# Substitutions in an antibody Fv modelled against a bacterial MerR family regulator

Target, a MerR family transcriptional regulator or one domain of it: MTKQQHRIEITTLCRHYQVERTFFSLLSDIGLIETITIQDSLYVDETDIRLIDKIIRLHRELNINPEGIDVIINLLDRIDDLEQQLTASQNRLGLYENN

Starting Fv, heavy and light variable domains: VH: EVQLVESGGGLVQPGGSLRLSCATSGFTFSDDRMSWVRQPPGKALEWLGFISNEDGTETTEYSASVKGRFSISRDNSQSILYLQMNTLRAEDSATYYCARDYGPSDSLAYWGQGTSVTVSS VL: DIVMTQSPSSLAVSAGEKVTMSCKSSQSLKKEGYVSDYLAWYQQKPGQSPKLLIYWTDVRFSGVPDRFTGSGSGTDFTLTINGVQAEDLAVYYCKQDYKGSTFGGGTKLELK

This is the structural model for those sequences.
Amino acid sequence: MTKQQHRIEITTLCRHYQVERTFFSLLSDIGLIETITIQDSLYVDETDIRLIDKIIRLHRELNINPEGIDVIINLLDRIDDLEQQLTASQNRLGLYENN
Amino acid sequence: EVQLVESGGGLVQPGGSLRLSCATSGFTFSDDRMSWVRQPPGKALEWLGFISNEDGTETTEYSASVKGRFSISRDNSQSILYLQMNTLRAEDSATYYCARDYGPSDSLAYWGQGTSVTVSS
Amino acid sequence: DIVMTQSPSSLAVSAGEKVTMSCKSSQSLKKEGYVSDYLAWYQQKPGQSPKLLIYWTDVRFSGVPDRFTGSGSGTDFTLTINGVQAEDLAVYYCKQDYKGSTFGGGTKLELK
Repeated sequence: MTKQQHRIEITTLCRHYQVERTFFSLLSDIGLIETITIQDSLYVDETDIRLIDKIIRLHRELNINPEGIDVIINLLDRIDDLEQQLTASQNRLGLYENN
Repeated sequence: EVQLVESGGGLVQPGGSLRLSCATSGFTFSDDRMSWVRQPPGKALEWLGFISNEDGTETTEYSASVKGRFSISRDNSQSILYLQMNTLRAEDSATYYCARDYGPSDSLAYWGQGTSVTVSS
Repeated sequence: DIVMTQSPSSLAVSAGEKVTMSCKSSQSLKKEGYVSDYLAWYQQKPGQSPKLLIYWTDVRFSGVPDRFTGSGSGTDFTLTINGVQAEDLAVYYCKQDYKGSTFGGGTKLELK
């Protein structure tokens, strides 16, 4: 049985958000998103759509360039990682305190 | 693969309460907005509300028809969505679906098969 | 609250015919800064859960045949099926996603 993930074509995103294809090429080049080529068209996976929406909001509504967006996204990832490390440390401490 | 399975439906008396569950798999549950939708027999679909965990903050929104009586919650560790229904009325009799939103469009791309709720004395 | 009105409530056509159905909202579904209006179409076949057909007014969801097209803007929207097939027997719902969500009352498609 074939399981199919849903994808959205880059041209659809360009139209809806009113951004040029070169914006997505830049995001792919710096590693913020991954594009998929199917029959000579570029797509993104549905799992990246929420990230893409956040990137476009930062770019368009706050006037942050792609390089600045890259820094922001990396900092947010680091905050999430530190929160996970803090939770793990708190769980370890809880084991010692409860014993 | 993405799967959504509702359970917990059944027969309940007016004024009673019922909690529905939606077991999910095949996606990152904590990142997605999830909705409940109902459909009385032979009638139109009715959206009931959503729960979202955008940026680690859980938010909910409800339709006017159920606000104050129904609440949506989730257990991210078990990947289960809940609908708590209180003060049930005959007009709440329906098939209840859980559904997952499709990114920024807020459209409902993935649906469960539904669980039936009958409110009858 | 945004009210969604679908018409007709039902229609019957022969296979291969073109079908159009209407969905009207009580207020505009256009968000500032976006081209596409927040309107989706769903298909519900007898005994099945709904399936997403079209989002953002005219974008087909993955796997949806190109005989299905959406159009419209603001408050007036149309779903068109170009060359109806037997498997298209269903009730079709529009849904707004501009403020909360609201389904229309549905259009039942029957095949002669």

In the starting model, the light chain gathered around the target's helical T12–Y17 stretch and also reached H6 and I8, near the N-terminus. The heavy chain faced a second helical surface, with CDR-H3 against target E46 and I49, and CDR-H2 carboxylates paired with target K54 and R57.

Numbering is sequential along each chain, and antibody residues are always labelled heavy or light. Each variant was made from, and compared with, the best design so far, the incumbent. Both the structures and the effects of the substitutions came from prediction, with nothing measured.

## 1. Heavy Y102F

Heavy Y102F raised predicted affinity and became the incumbent. This CDR-H3 tyrosine had packed against target H6, E46 and I49 without hydrogen bonding to them. Phenylalanine kept those contacts and added I8, while light Y55 and S62 gained hydrogen bonds to target H6. The benefit may have come from this local settling more than from the ring itself.

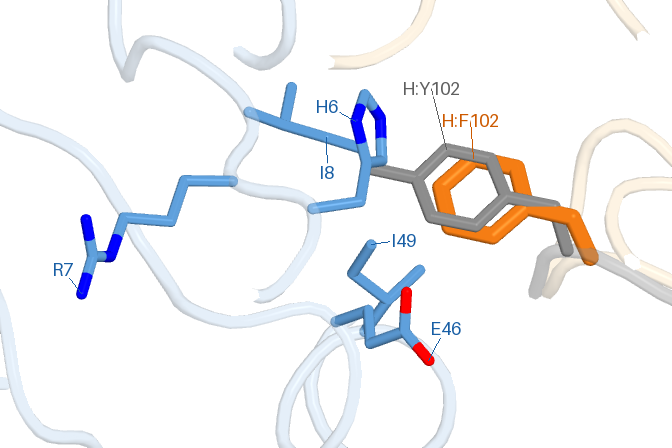
Heavy Y102F near target H6, I8, E46 and I49, with the old side chain gray, the new one orange and target residues blue. Only one of the repeated predictions is pictured each time, with dashes for its possible hydrogen bonds; a bond that most other predictions lack is treated as absent in the text.

## 2. Light Y55Q

The predicted effect of light Y55Q was negative. The framework tyrosine had hydrogen bonded to target H6 and lain against both H6 and I8. Glutamine can hydrogen bond but lacks a broad, rigid face, which may have mattered; the variant could not be docked with confidence.

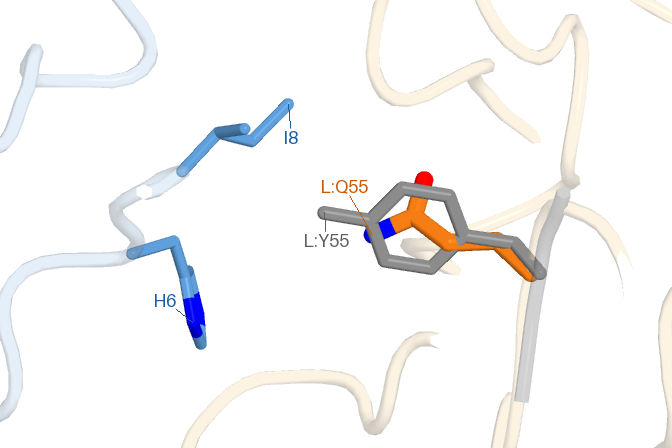
Light Y55Q with target H6 and I8.

## 3. Heavy Y110H

Heavy Y110H was predicted to bind more weakly. In CDR-H3, tyrosine had packed on target E46 and hydrogen bonded to it, whereas histidine held no consistent contact, probably for lack of reach. The salt bridge from heavy R100 to target E46 also disappeared.

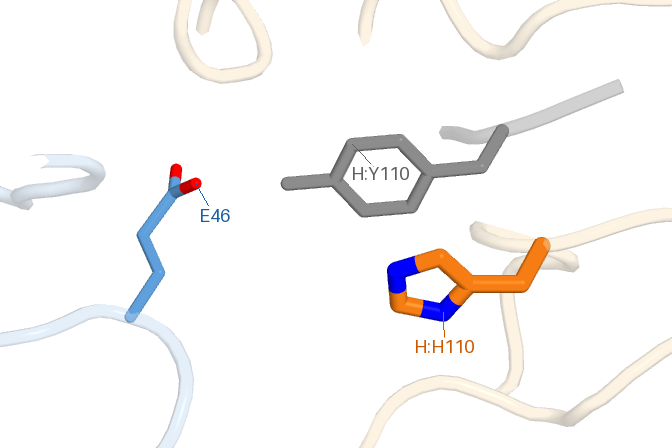
Heavy Y110H beside target E46.

## 4. Light V59Y

Light V59Y was predicted to destabilize the complex severely. The CDR-L2 valine had rested on target T12, and with tyrosine no reliable binding mode emerged. A large ring may be hard to accommodate against this helix without disturbing the rest of the interface.

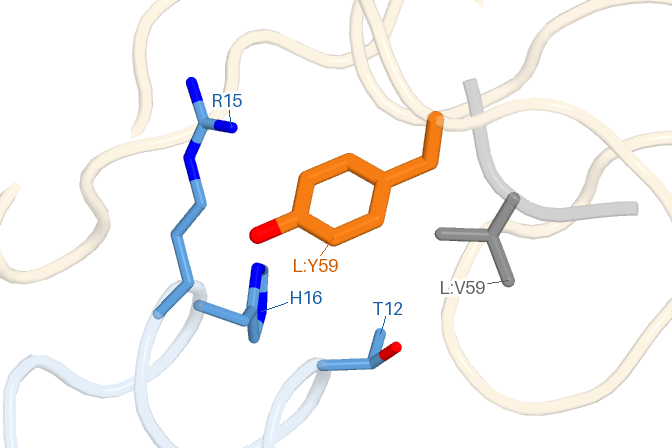
Light V59Y with target T12, R15 and H16.

## 5. Light F61A

With light F61A, predicted affinity was lower. The CDR-L2 phenylalanine had covered target H6, while alanine only grazed E46. Heavy F102 also left target H6, and heavy R100 and Y110 lost their polar bonds to target E46, suggesting that the ring helped organize this junction of the two chains.

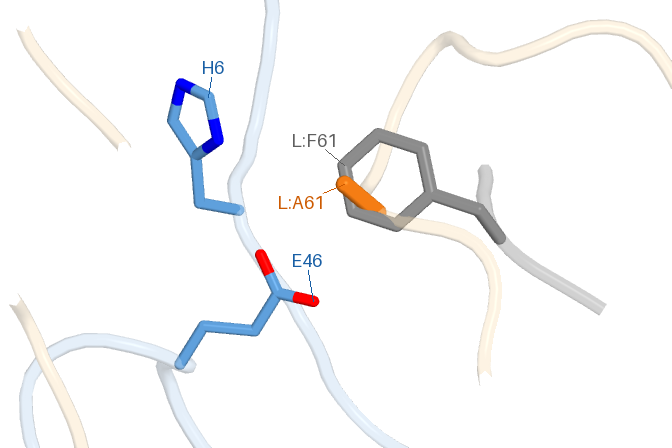
Light F61A near target H6 and E46.

## 6. Heavy Y110E

Heavy Y110E had a negative predicted effect. Glutamate lost the tyrosine's packing and hydrogen bond to target E46, and the heavy R100 salt bridge broke again. Light Y55 and S62 picked up target E46 instead. Like charges may have repelled, but the histidine result suggested that losing tyrosine was costly in itself.

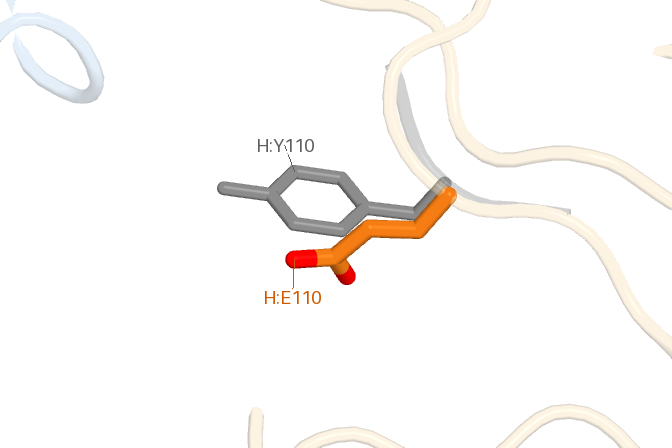
Heavy Y110E, with the old binder laid onto the new pose and no target residue close enough to draw.

## 7. Light V35G

Light V35G was predicted to stabilize the complex and was carried forward alongside heavy Y102F. The CDR-L1 valine had touched target R15 and Q18; glycine gave these up but kept the main-chain hydrogen bond to target H16.

Hydrogen bonds formed from light W56 to target H16 and from light Y55 to target E46, and heavy D55 paired with target R57, although heavy R100 and Y110 lost their bonds to target E46. Glycine's small size and backbone freedom plausibly let the loop sit more comfortably.

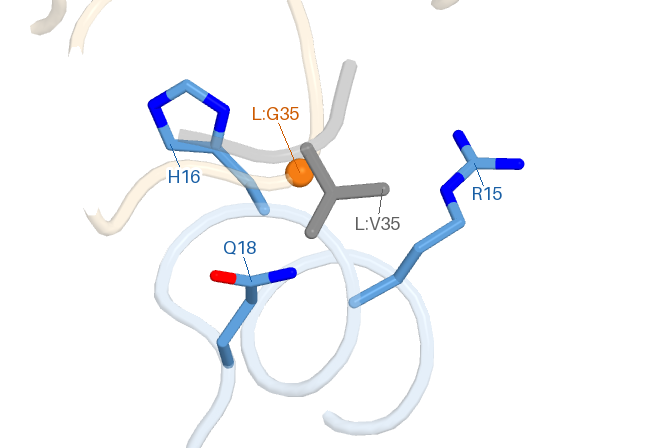
Light V35G with target R15, H16 and Q18.

## 8. Light S62E

Light S62E left predicted affinity essentially unchanged, so the incumbent stayed. Glutamate preserved this CDR-L2 serine's packing and hydrogen bond with target H6, and added a salt bridge and a hydrogen bond to the backbone of target R7. Heavy R100 and Y110 recovered their bonds to target E46, but light Y55 and W56 lost their newly made ones. The exchanges may simply have cancelled.

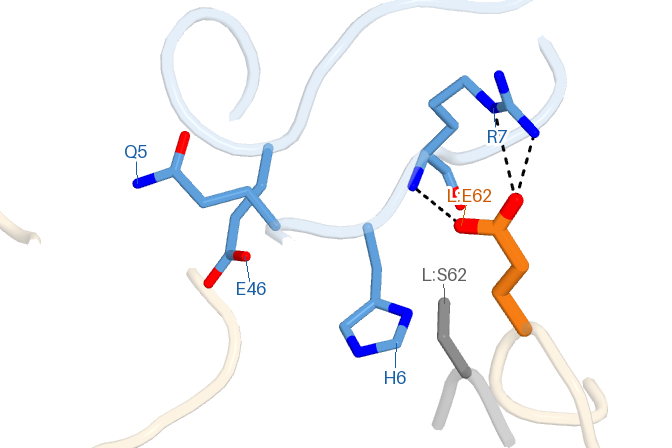
Light S62E among target Q5, H6, R7 and E46.

## 9. Heavy F102Y

The reversion heavy F102Y had a neutral predicted effect and was not kept. Phenylalanine had by now been packing only on target I49, and tyrosine lay against H6 and E46 instead. The earlier advantage of phenylalanine apparently depended on context and was no longer evident with light G35 present.

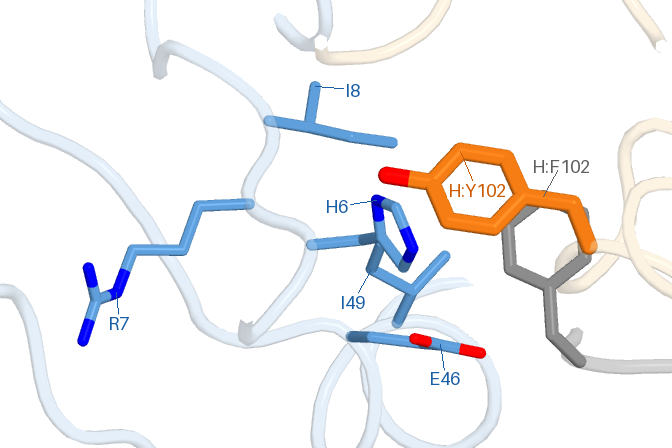
Heavy F102Y with target H6, I8, E46 and I49.

## 10. Heavy P104Y

Heavy P104Y was predicted to bind about as tightly as the incumbent, which it did not replace. The CDR-H3 proline had touched target I49, whereas tyrosine extended to R50 and D53. There was room for the ring, but losing the salt bridge between heavy D55 and target R57 may have offset its packing.

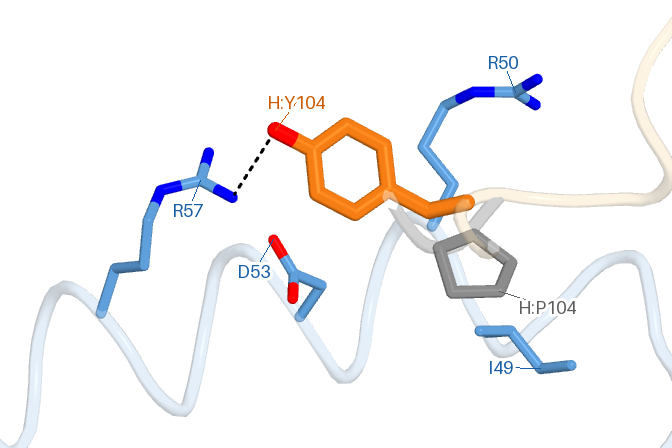
Heavy P104Y near target I49, R50, D53 and R57.

## 11. Heavy F102V

Predicted affinity held steady with heavy F102V, and phenylalanine remained. Valine exchanged the contact with target I49 for one with E46, and light W56 gained packing on target T12. In this background, the position did not seem to need an aromatic ring.

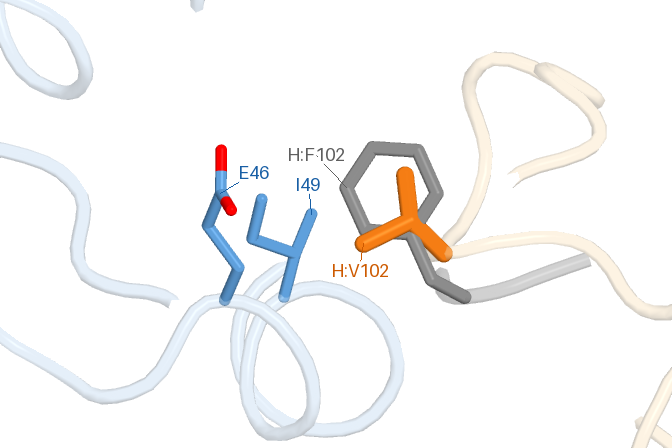
Heavy F102V with target E46 and I49.

## 12. Light V59Y

Light V59Y, now tested with light G35 in place, was predicted to bind more weakly, though the penalty was milder than before. Tyrosine kept the valine's contact with target T12 and added packing and a hydrogen bond to R15. However, heavy D55, light Y55 and light W56 lost their polar bonds to target R57, E46 and H16, respectively. Accommodating the ring probably cost more than its own contacts repaid.

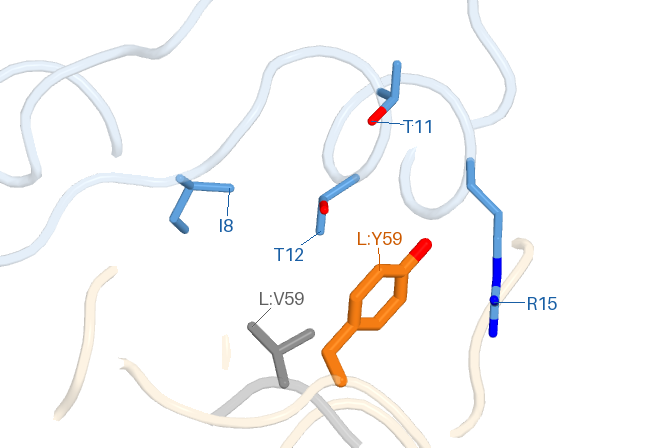
Light V59Y near target I8, T11, T12 and R15.

## 13. Heavy D31V

Heavy D31V made no appreciable difference to predicted affinity and was set aside. Aspartate and valine both merely brushed target R50, so this CDR-H1 position looked peripheral. The hydrogen bond from light W56 to target H16 vanished without evident cost.

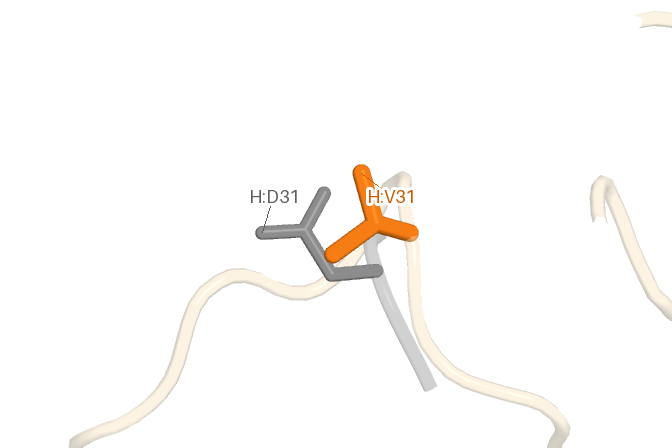
Heavy D31V, with no target residue near enough to be shown.

## 14. Light S62G

The predicted effect of light S62G was neutral, and serine was retained. Glycine lost the packing on target H6 but hydrogen bonded through its backbone to H6 and E46. With glutamate also tolerated, the main chain seemed able to supply much of what this position contributed.

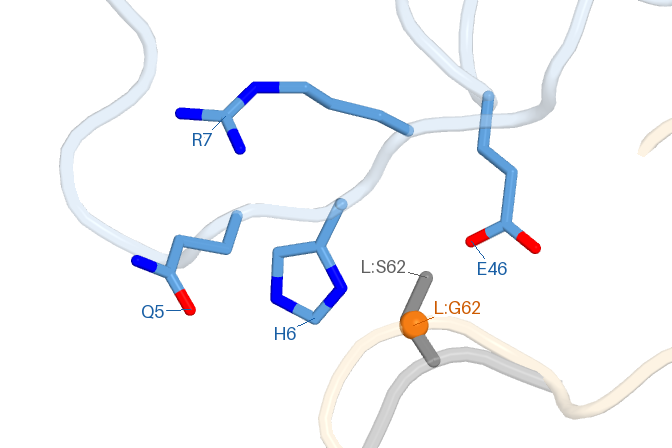
Light S62G with target Q5, H6, R7 and E46.

## 15. Light W56Q

Predicted affinity fell sharply with light W56Q. The CDR-L2 tryptophan had spanned target L13, H16 and Y17 and hydrogen bonded to H16; the glutamine variant had no dependable docking geometry. A flexible amide presumably could not replace the indole's broad cover of this largely hydrophobic and aromatic patch.

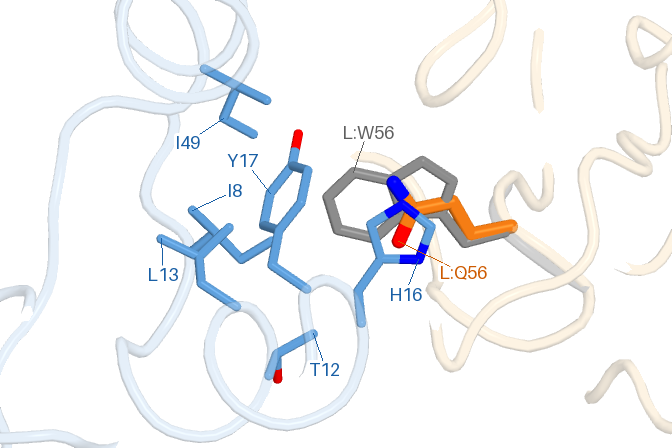
Light W56Q, laid onto the earlier design's pose, with target T12, L13, H16 and Y17.

## 16. Heavy P104V

Heavy P104V was predicted to bind more tightly and became the new incumbent. Proline had packed on target I49, yet valine only skimmed I8 and I49, so direct contact did not explain the gain. Elsewhere, heavy E1 reached target K3, heavy D32 packed on target R50, and heavy R100 regained target E46, while light Y55 and W56 each lost a hydrogen bond. CDR-H3 may have reseated, although the neutral tyrosine variant showed that removing proline was not enough.

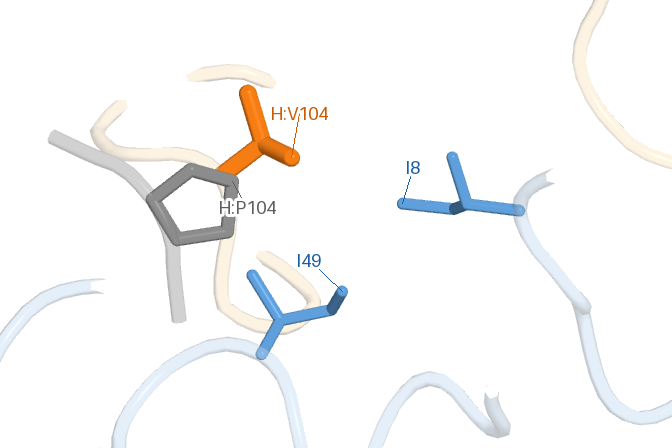
Heavy P104V beside target I8 and I49.

## 17. Heavy D32Y

Heavy D32Y had a strongly negative predicted effect. This CDR-H1 aspartate had packed against target R50 and formed a salt bridge with it. The variant docked differently, with tyrosine packing on and hydrogen bonding to target H16. Losing the charge pair, adding bulk, or both probably undermined the original pose.

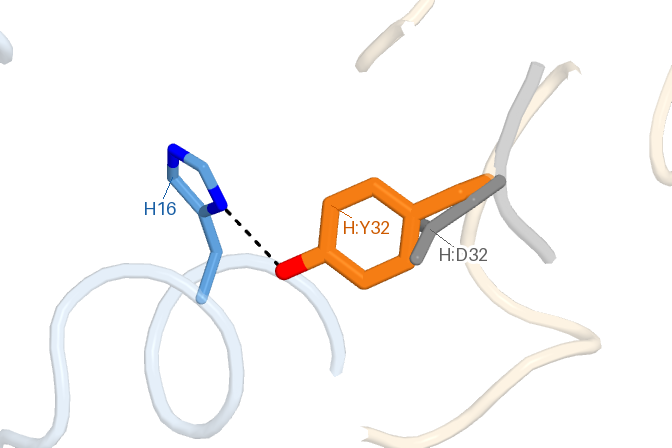
Heavy D32Y with target H16, the old binder laid onto the new pose.

## 18. Light E32K

Light E32K was predicted to destabilize the complex greatly. Neither side chain at this CDR-L1 position held a persistent target contact, so direct interactions offered no explanation. Heavy E1, heavy R100 and light Y55 lost interactions with target K3, E46 and H6, respectively. The charge reversal may have altered the loop, or been unfavorable given that CDR-L1 approached target R15 and R60.

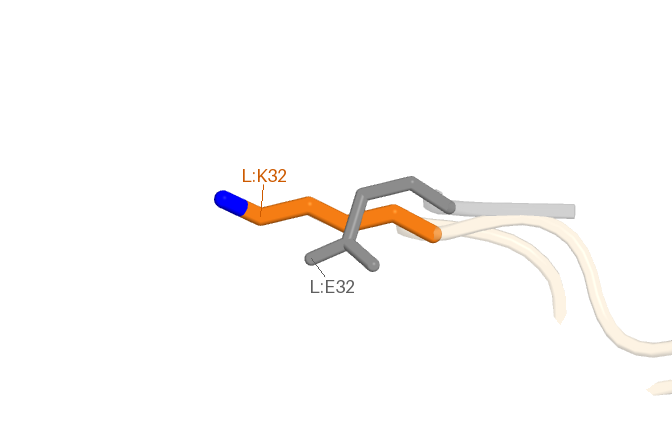
Light E32K, with no target residue within drawing range.

## The final design

The best design was variant 16, carrying heavy Y102F+P104V and light V35G. Its predicted affinity was much higher than that of the starting Fv, though the modelled interface was only moderately confident.

Final sequence: VH: EVQLVESGGGLVQPGGSLRLSCATSGFTFSDDRMSWVRQPPGKALEWLGFISNEDGTETTEYSASVKGRFSISRDNSQSILYLQMNTLRAEDSATYYCARDFGVSDSLAYWGQGTSVTVSS VL: DIVMTQSPSSLAVSAGEKVTMSCKSSQSLKKEGYGSDYLAWYQQKPGQSPKLLIYWTDVRFSGVPDRFTGSGSGTDFTLTINGVQAEDLAVYYCKQDYKGSTFGGGTKLELK

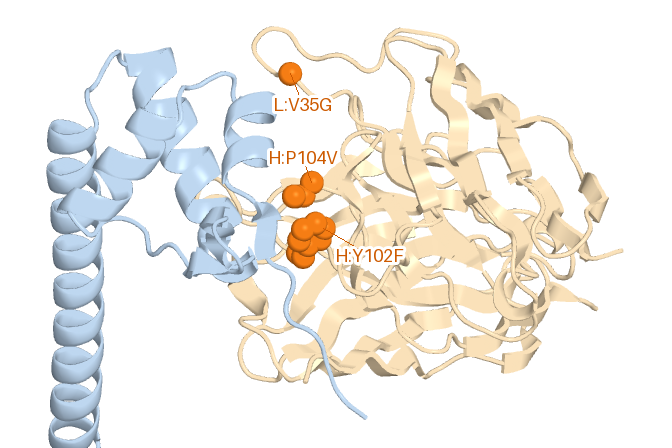
The whole final complex, with the target pale blue, the binder pale orange and side chains that differ from the start as orange spheres.

## What the predictions favored against this target

The predictions favored aromatic side chains at the core: light W56 over target T12, L13 and H16, light Y55 and F61 around target H6, and heavy Y110 hydrogen bonded to target E46. Every replacement tried at these positions lowered predicted affinity. Light Y34, S36 and Y38 also surrounded target H16, but were not varied.

Charge complementarity framed that core. Heavy D32 and D101 paired with target R50, heavy D55 with target R57, light D58 with target R15, and heavy R100 with target E46. Of these, only heavy D32 was tested, and aspartate was strongly preferred to tyrosine.

Compact residues suited the loops, with glycine favored at light 35 and valine at light 59 and heavy 104. Heavy 31 and light 62 tolerated the changes tried, as did heavy 102 once light G35 was present. The models argued against stripping the core aromatics, placing tyrosine at light 59 or heavy 32, and reversing the charge of light E32. Extra contacts at the substituted residue were a poor guide on their own, since the rest of the interface often shifted in response.